Side-chain substitutions in an antibody Fv directed at a FeoA-like domain

The target is a ferrous iron transporter FeoA-like domain-containing protein from Blastopirellula: MMPLDMLPIGQSAEIAEVLGDQNDVKRLAEMGLSAGVVVQVVQQGSPCIVRVAGSTLCFRECDHLQIFVQPVASVA

The starting Fv, numbered sequentially along each chain, is: VH: EVQLQQSGAELVRPGALVKLSCKASGFTITDSAIHWVKQRPEQGLELIGWINSALGITIYDPKFQDKASITADTSSNTAYLQLSSLTSEDTAVYYCAREGEDLNFYWGQGTTLTVSS VL: DIKMTQSPSSMSASLGESVTITCKASRDEDSLVSWYQQKPWKSPKTLIYYVSSLADGVPSRFSGSGSGQDYSLTISSLESDDTATYYCLQLLDGEYTFGSGTKLELK

Computed backbone of the complex, before any changes:
């Protein structure tokens, strides 16, 4: 499990945890960023741009949030 | 091939409700966000909102939150736009569009809605 | 709140000329910008995505550039088939915002 901001551009991972103020966590979940969701990094920094289940989303990492990810299971 | 087939033209009265459809082929609607876009005669494109049915998320532009309802039926691979309390301002062509990778959009052919008394 | 200011709203140009269409974002931050062509009675068609990447099947005489608030679409060596309305689209904070459009007519 690692911070999302350390994931290389183009890499995909599954969101394991979203930590922060309750309102910020709710805002991200309303945009589709919640535990169990696979994200792919398009751009790191400010803003961070990711793809989520075919949608492109952006957000600022300094918005009182810590997003942790884990490897996506490989298809055999 | 990726295709979005939209329902046929509608002629409705003010105050009515209409439901427009957008059937996907060549992909599953859980693979991509589906966007709805309004274009009034001789006007530009306006985003109504979008749905990500894999996540169960629907996002609306604030101008359309009390006008539009976007849904999807994964068993029929179809997205829907419902418009309520219709007025002449709702007369427009309505497009659905699939968001591809890298923001490359695949557009349906459009549905003309005419609201007339 | 987020707005893309597109200019000009219309223009006329001759075959073989080069024209530039601009969109100005309301926020001074890099964003994802794409460009679309729409011919009368037709659905929009993607020309440029990720600011400068050419969509499949689009001639190389179309090019996109920009950063921060300022983005442009350039069409070199205009052909009669380029008569259309052109739109920019910005993604910012999960929201998509279209520019107002630029109608291009050939003389």
């Amino acid at each position: 499990m690692m911070p999302l901001d350390m994931l290389p551009i183009g890499q995909s991972a599954e969101i394991a945890e979203v930590l922060g103020d309750q309102n910020d966590v709710k805002r991200l979940a309303e945009m589709g960023l919640s535990a169990g969701v696979v994200v792919q990094v398009v751009q790191q920094g400010s803003p961070c741009i990711v793809r989520v289940a075919g949608s492109t989303l952006c957000f600022r990492e300094c918005d009182h949030l810590q997003i942790f990810v884990q490897p996506v299971a490989s298809v055999a | 091939e990726v295709q979005l087939q939209q329902s046929g033209a509608e002629l409705v009265r003010p105050g009515a409700l209409v439901k427009l459809s957008c059937k996907a082929s060549g992909f599953t609607i859980t693979d991509s966000a589906i966007h709805w876009v309004k274009q009034r005669p001789e006007q530009g494109l306006e985003l109504i909102g979008w749905i990500n049915s894999a996540l169960g998320i629907t996002i609306y532009d604030p101008k359309f939150q009390d006008k539009a309802s976007i849904t999807a039926d994964t068993s029929s691979n179809t997205a829907y736009l419902q418009l309520s309390s219709l007025t002449s301002e709702d007369t427009a062509v309505y497009y659905c569009a699939r968001e591809g990778e890298d923001l490359n959009f695949y557009w349906g052919q459009g549905t003309t809605l005419t609201v007339s008394s | 709140d987020i707005k893309m200011t597109q200019s000009p709203s219309s223009m006329s140009a001759s075959l073989g000329e080069s024209v530039t269409i601009t969109c100005k974002a309301s926020r001074d931050e890099d964003s994802l910008v794409s460009w679309y062509q729409q011919k009368p009675w037709k659905s929009p068609k993607t020309l440029i995505y990720y600011v400068s990447s050419l969509a499949d099947g689009v001639p190389s005489r179309f090019s996109g550039s920009g950063s921060g608030q300022d983005y442009s679409l350039t069409i070199s060596s205009l052909e009669s088939d380029d008569t259309a309305t052109y739109y920019c689209l910005q993604l910012l904070d999960g929201e998509y915002t279209f520019g107002s459009g630029t109608k291009l007519e050939l003389k």

All structures and effects on binding described here come from computational prediction, not from laboratory experiment.

The first trial takes the starting design as its template, the best design so far. With aspartate in place of heavy-chain Gly100 and tryptophan in place of light-chain Gly94, the Fv is predicted to be an equivalent binder. Asp100 keeps the backbone hydrogen bond to target Arg51. Trp94 lies against target Met31, Leu33 and Leu57, where glycine offered almost nothing, but heavy-chain Trp50 loses Leu57, so one contact may simply displace another.

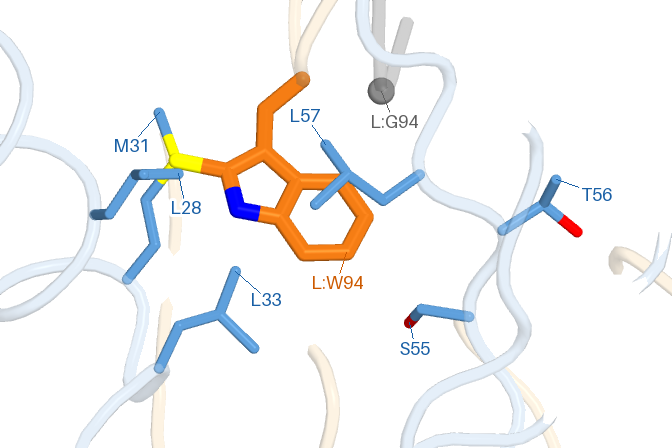
Tryptophan in place of light-chain Gly94 near target Met31, Leu33 and Leu57, with the old side chain gray, the new one orange and target residues blue. In every panel, a dashed line is a polar contact in that particular model; the description keeps to bonds found in a majority of the models.

Modelled binding with serine in place of heavy-chain Gly100 resembles that of the template. This CDR-H3 position loses its backbone hydrogen bond to target Arg51 and finds no lasting alternative, which suggests that the bond is dispensable.

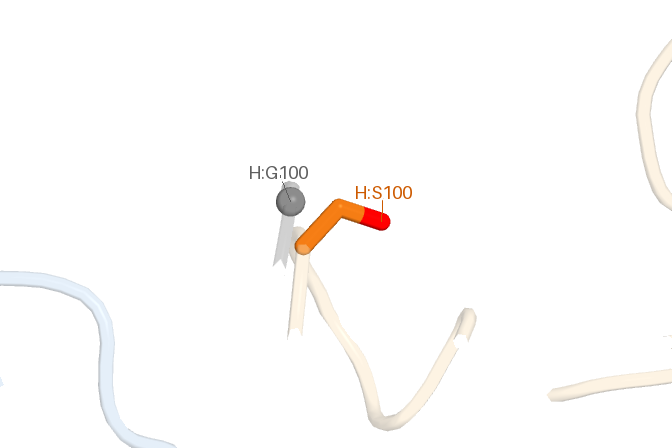
Serine in place of heavy-chain Gly100, with no target residue near enough to draw.

With glycine in place of light-chain Leu91 and phenylalanine in place of light-chain Asp93, predicted binding is about the same. In CDR-L3, Gly91 gives up the leucine's packing on target Thr56, while the previously peripheral position 93 now rests on target Met31 and Phe59 and forms a backbone hydrogen bond with target Cys58. Heavy-chain Glu99 loses its salt bridge to target Arg51. Gains and losses may cancel.

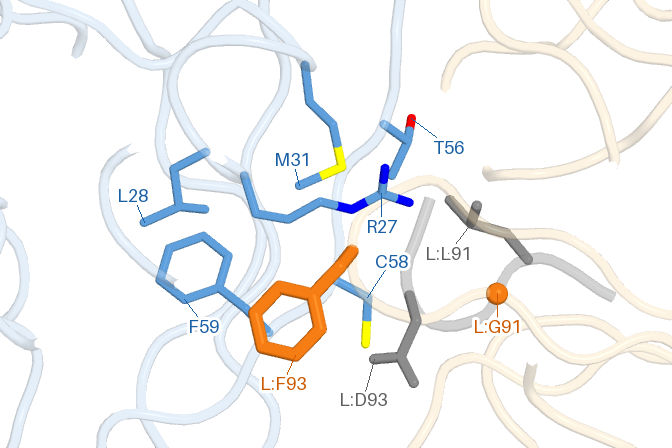
Glycine in place of light-chain Leu91 and phenylalanine in place of light-chain Asp93, near target Met31, Thr56, Cys58 and Phe59.

Phenylalanine in place of heavy-chain Ile57 likely leaves complex formation unaffected. The CDR-H2 isoleucine sits on the target's helical residues Glu30 and Met31, and the ring shifts to Met31 and Gly32. Heavy-chain Ile59 gains target Met31 while heavy-chain Leu55 loses target Val52, so the extra bulk seems only to redistribute packing.

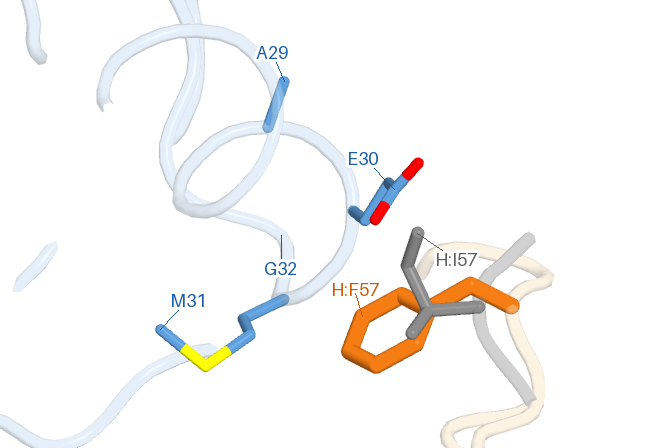
Phenylalanine in place of heavy-chain Ile57, beside target Glu30, Met31 and Gly32.

Given glycine in place of heavy-chain Glu99, the Fv is expected to bind less readily. The CDR-H3 glutamate pairs with target Arg51, packs against target Ser55 and hydrogen-bonds to both the side chain and backbone of target Thr56. Glycine has no side chain to do this, and the variant cannot be placed reliably on the target. Glu99 therefore appears to be an anchor.

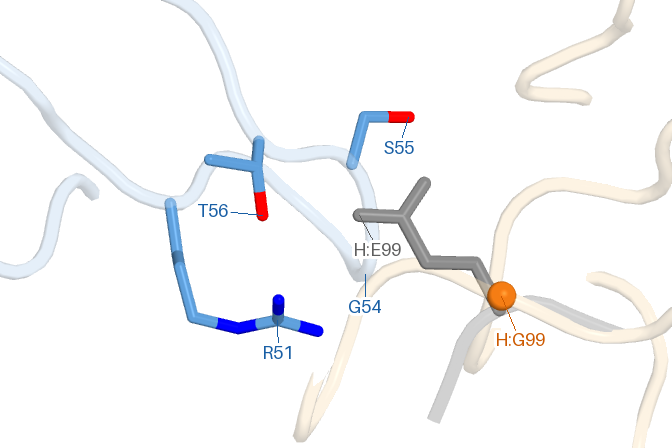
Glycine in place of heavy-chain Glu99, overlaid on the template's pose near target Arg51, Ser55 and Thr56.

Relative to the template, tryptophan in place of light-chain Tyr50 does not alter the computed association. The CDR-L2 tyrosine only grazes target Val42, whereas the larger indole covers Val42 and Ile49, a nonpolar patch on the target's strands. The backbone hydrogen bond between heavy-chain Ala33 and target Gly54 disappears, perhaps offsetting the gain.

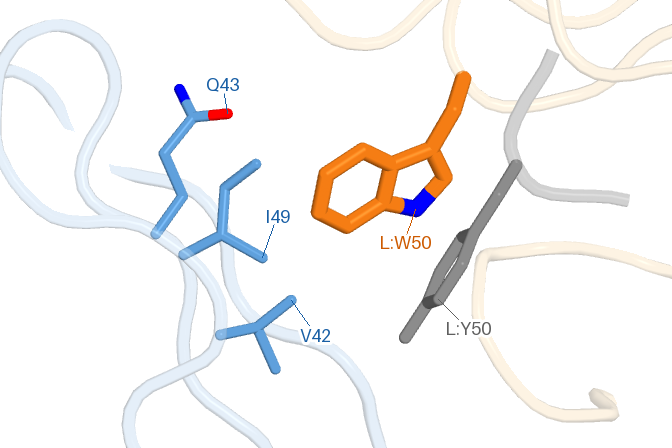
Tryptophan in place of light-chain Tyr50, near target Val42, Gln43 and Ile49.

With tyrosine installed in place of heavy-chain Leu55, the Fv is predicted to bind equally well. The ring preserves this CDR-H2 position's packing on target Val37, Val52 and Ala53 and adds a hydrogen bond to the backbone of target Val38. Heavy-chain Ala33 and Asn52, however, lose hydrogen bonds to target Gly54 and Ala53, respectively. The site appears to accept either side chain.

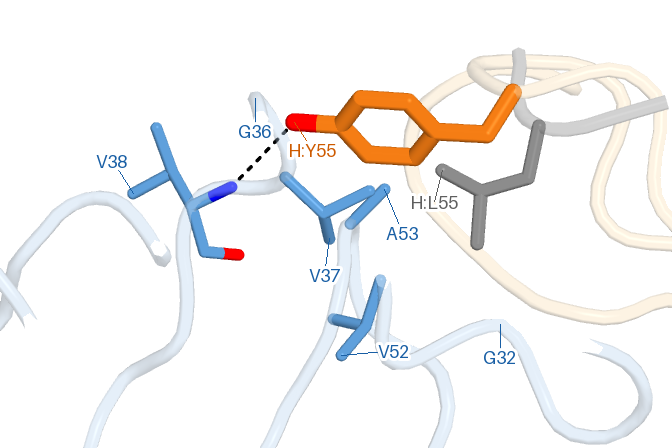
Tyrosine in place of heavy-chain Leu55, among target Val37, Val38, Val52 and Ala53.

Predicted binding by a variant with glutamine in place of heavy-chain Ser32 and tryptophan in place of light-chain Gly94 matches that of the template. Gln32, like the serine, remains at the margin of the interface. Trp94 hydrogen-bonds to the backbone of target Met31 and packs on that residue and target Ser55 to Leu57. Heavy-chain Trp50 loses target Ser55 and Leu57, again suggesting that the two tryptophans compete for one surface.

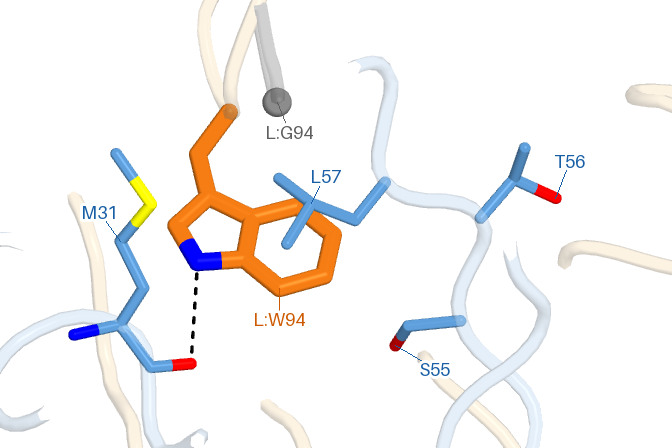
Tryptophan in place of light-chain Gly94, near target Met31, Ser55, Thr56 and Leu57.

With asparagine in place of heavy-chain Asp31 and glycine in place of heavy-chain Glu99, modelled binding is weaker, and no dependable pose emerges. Asp31 only brushes target Ala53 and Gly54 in the template. Since removing the Glu99 side chain has the same effect alone, the trial says little about Asn31.

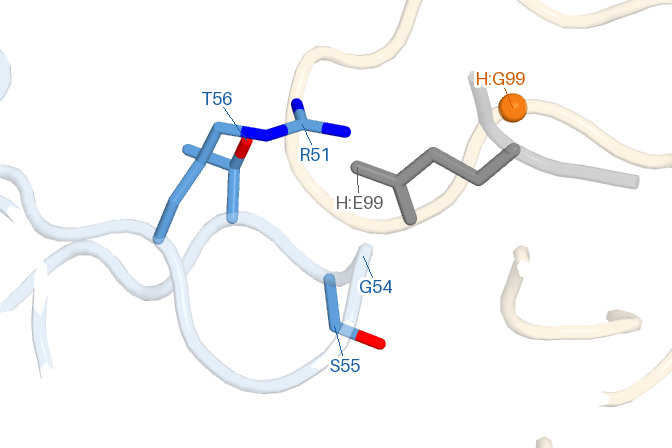
Glycine in place of heavy-chain Glu99, near target Arg51, Ser55 and Thr56.

Isoleucine in place of heavy-chain Asp102 likely favors complex formation. The CDR-H3 aspartate makes only glancing contact with target Arg51. Isoleucine packs on target Val42 and forms a backbone hydrogen bond to target Thr56, while light-chain Tyr50 gains a hydrogen bond to target Gln43. A hydrocarbon side chain plausibly suits the valine better than a carboxylate, which is costly to strip of water. This variant becomes the template.

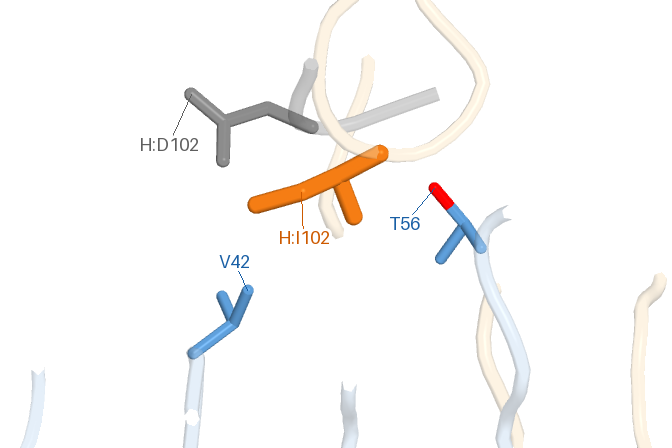
Isoleucine in place of heavy-chain Asp102 near target Val42 and Thr56, with the earlier binder overlaid on the variant's pose.

Carrying glutamine in place of heavy-chain Ala33 and leucine in place of heavy-chain Ile102, the Fv is expected to bind as before. Gln33 trades the backbone bond with target Gly54 for a hydrogen bond to target Ser55. Leu102 loses the bond to target Thr56 but keeps Val42 and reaches Ile49, consistent with nonpolar packing being what matters here. The salt bridge from heavy-chain Glu99 to target Arg51 again lapses without a net penalty.

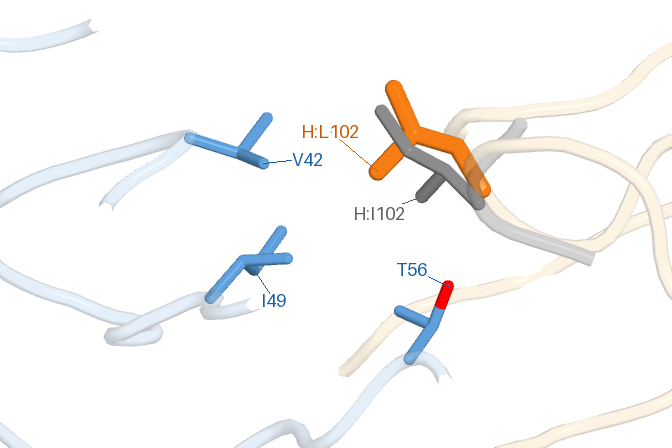
Leucine in place of heavy-chain Ile102, near target Val42, Ile49 and Thr56.

Compared with the template, tyrosine in place of light-chain Leu32 greatly weakens the predicted association. The CDR-L1 leucine rests on target Cys58 in this template, whereas the tyrosine lies on target Ile49. Heavy-chain Asn52 loses a hydrogen bond to target Val52, and heavy-chain Glu99 its salt bridge. The ring may be too bulky, but both losses also occur in the preceding trial, so they do not explain so large a drop.

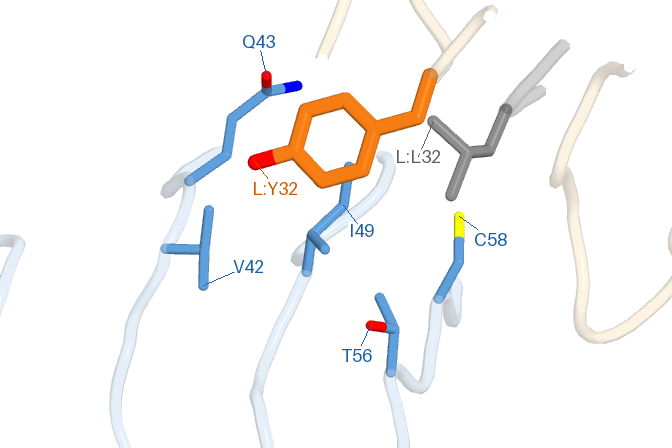
Tyrosine in place of light-chain Leu32, near target Ile49, Thr56 and Cys58.

With valine installed in place of heavy-chain Ile57, the Fv is predicted to be a superior binder. In the current template the isoleucine only skims target Ala29 to Gly32, while valine settles against target Glu30 and Met31. The shorter side chain may fit the helix more closely, although the earlier neutral result with phenylalanine argues against a simple size rule. Val57 joins Ile102 in the template.

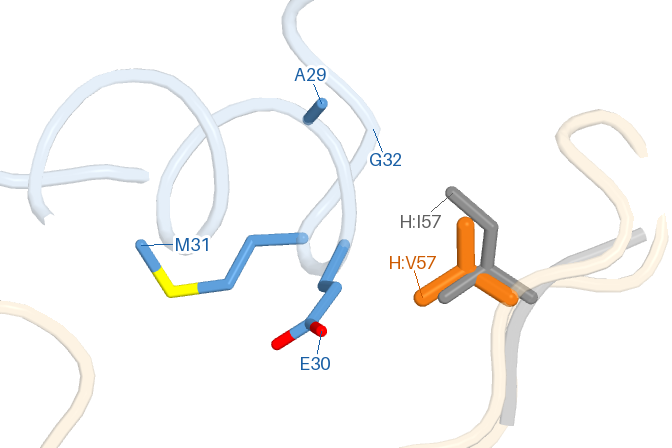
Valine in place of heavy-chain Ile57, beside target Ala29 to Gly32.

Modelled binding with tyrosine in place of both light-chain Asp30 and light-chain Asp93 surpasses that of the template. Tyr30 packs on the target loop at Ser46 and Pro47, which the aspartate hardly reached. Tyr93 keeps the backbone bond with target Cys58 and exchanges a salt bridge to target Arg60 for packing on target Phe59. Light-chain Tyr50 and Leu92 gain contacts with target Ile49 and Cys58, respectively. Aromatic rings pack well on proline and phenylalanine, but neither substitution can be credited separately. Both are carried forward.

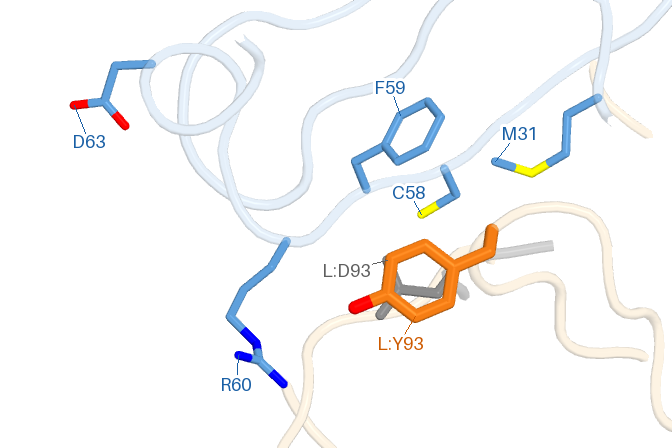
Tyrosine in place of light-chain Asp93, near target Cys58, Phe59 and Arg60.

With phenylalanine in place of both heavy-chain Glu99 and heavy-chain Gly100, predicted binding is much weaker. Phe99 lies against target Ser55 and Thr56 but cannot reproduce the salt bridge to target Arg51 or the hydrogen bond to Thr56. Phe100 loses the backbone bond to Arg51 and makes no persistent contact. The result fits a need for polar chemistry at position 99, though the second ring may share the blame.

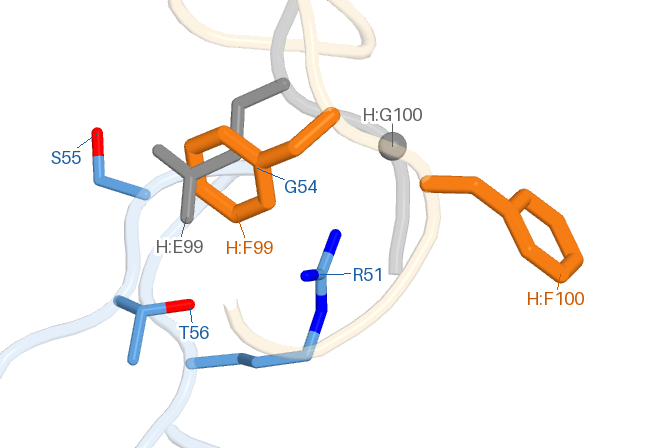
Phenylalanine in place of heavy-chain Glu99 and Gly100, near target Arg51, Ser55 and Thr56.

Tyrosine in place of light-chain Leu91, together with valine in place of light-chain Tyr96, likely disfavors complex formation. Tyr91 retains the leucine's packing on target Thr56 to Cys58 and adds a hydrogen bond to the Thr56 backbone, while Val96 loses a marginal contact with that residue. Heavy-chain Trp50 and Leu55 lose target Ser55 and Val37, respectively, but contacts are gained elsewhere, and the balance does not clearly explain the decline.

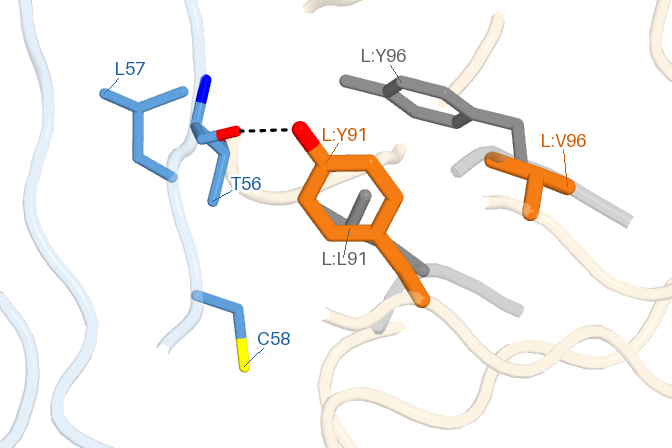
Tyrosine in place of light-chain Leu91 and valine in place of light-chain Tyr96, near target Thr56 to Cys58.

Given glutamine in place of light-chain Glu29, the Fv is expected to bind as readily as the template. The neutral amide gives up the salt bridge and packing with target Arg60, but light-chain Arg27 also ceases to lie near that arginine. A lost attraction may be balanced by relief from repulsion.

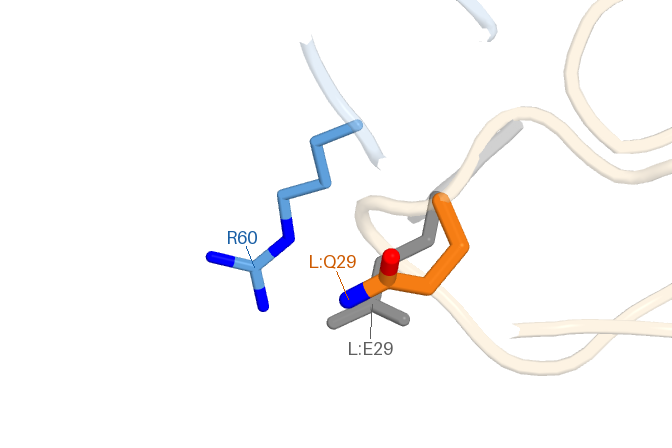
Glutamine in place of light-chain Glu29, near target Arg60.

Relative to the current template, tyrosine in place of light-chain Leu32 weakens the computed association. Here both side chains contact target Ile49, but with tyrosine, light-chain Glu29 and Leu92 stop packing on target Arg60 and Cys58, and light-chain Tyr50 loses its hydrogen bond to target Gln43. Its poor showing on two templates suggests that the ring disturbs the seating of its neighbors.

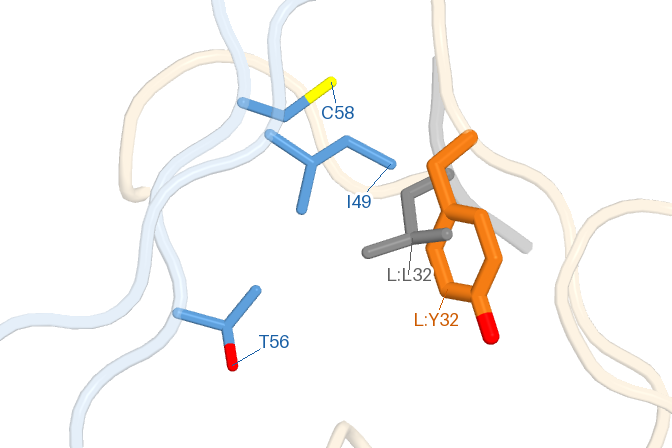
Tyrosine in place of light-chain Leu32, near target Ile49, Thr56 and Cys58.

The best design overall carries heavy-chain Val57 and Ile102 and light-chain Tyr30 and Tyr93. It has a confidently modelled interface and is predicted to bind far better than the starting Fv.

Its sequence is: VH: EVQLQQSGAELVRPGALVKLSCKASGFTITDSAIHWVKQRPEQGLELIGWINSALGVTIYDPKFQDKASITADTSSNTAYLQLSSLTSEDTAVYYCAREGEILNFYWGQGTTLTVSS VL: DIKMTQSPSSMSASLGESVTITCKASRDEYSLVSWYQQKPWKSPKTLIYYVSSLADGVPSRFSGSGSGQDYSLTISSLESDDTATYYCLQLLYGEYTFGSGTKLELK

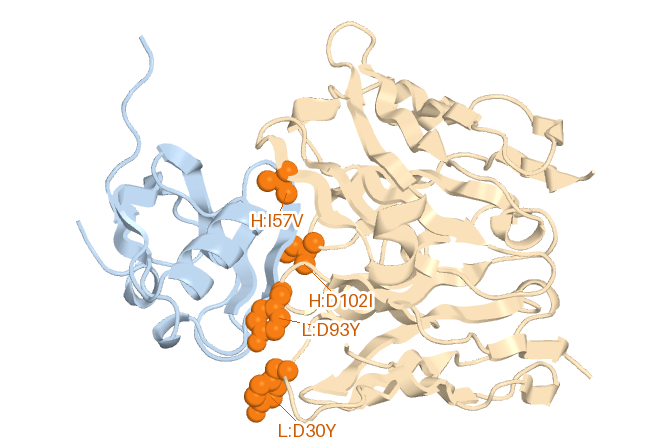
The final complex, with the target pale blue, the binder pale orange and side chains that differ from the start shown as orange spheres.

The predictions favor a binder that holds the target segment from Arg51 to Phe59 through polar contacts flanked by nonpolar packing. Glutamate is preferred at heavy-chain position 99, facing target Arg51 and Thr56. Heavy-chain Ala33 and Asn52 add hydrogen bonds along target Ala53 to Ser55, and light-chain Tyr93 bonds to the backbone of target Cys58. Hydrophobic side chains at heavy-chain positions 50 and 55 and light-chain position 91 cover this segment.

Around that center, the models favor a branched aliphatic residue at heavy-chain position 102 against target Val42, valine at heavy-chain position 57 against target Met31, and leucine at light-chain position 32 against target Ile49. The tyrosines at light-chain positions 30 and 93, facing target Pro47 and Phe59, are supported as a pair, while salt bridges to target Arg60 appear expendable. The predictions argue against removing heavy-chain Glu99, placing tyrosine at light-chain position 32, or combining light-chain Tyr91 with Val96. They also show little reward for larger rings that gain contacts at their neighbors' expense.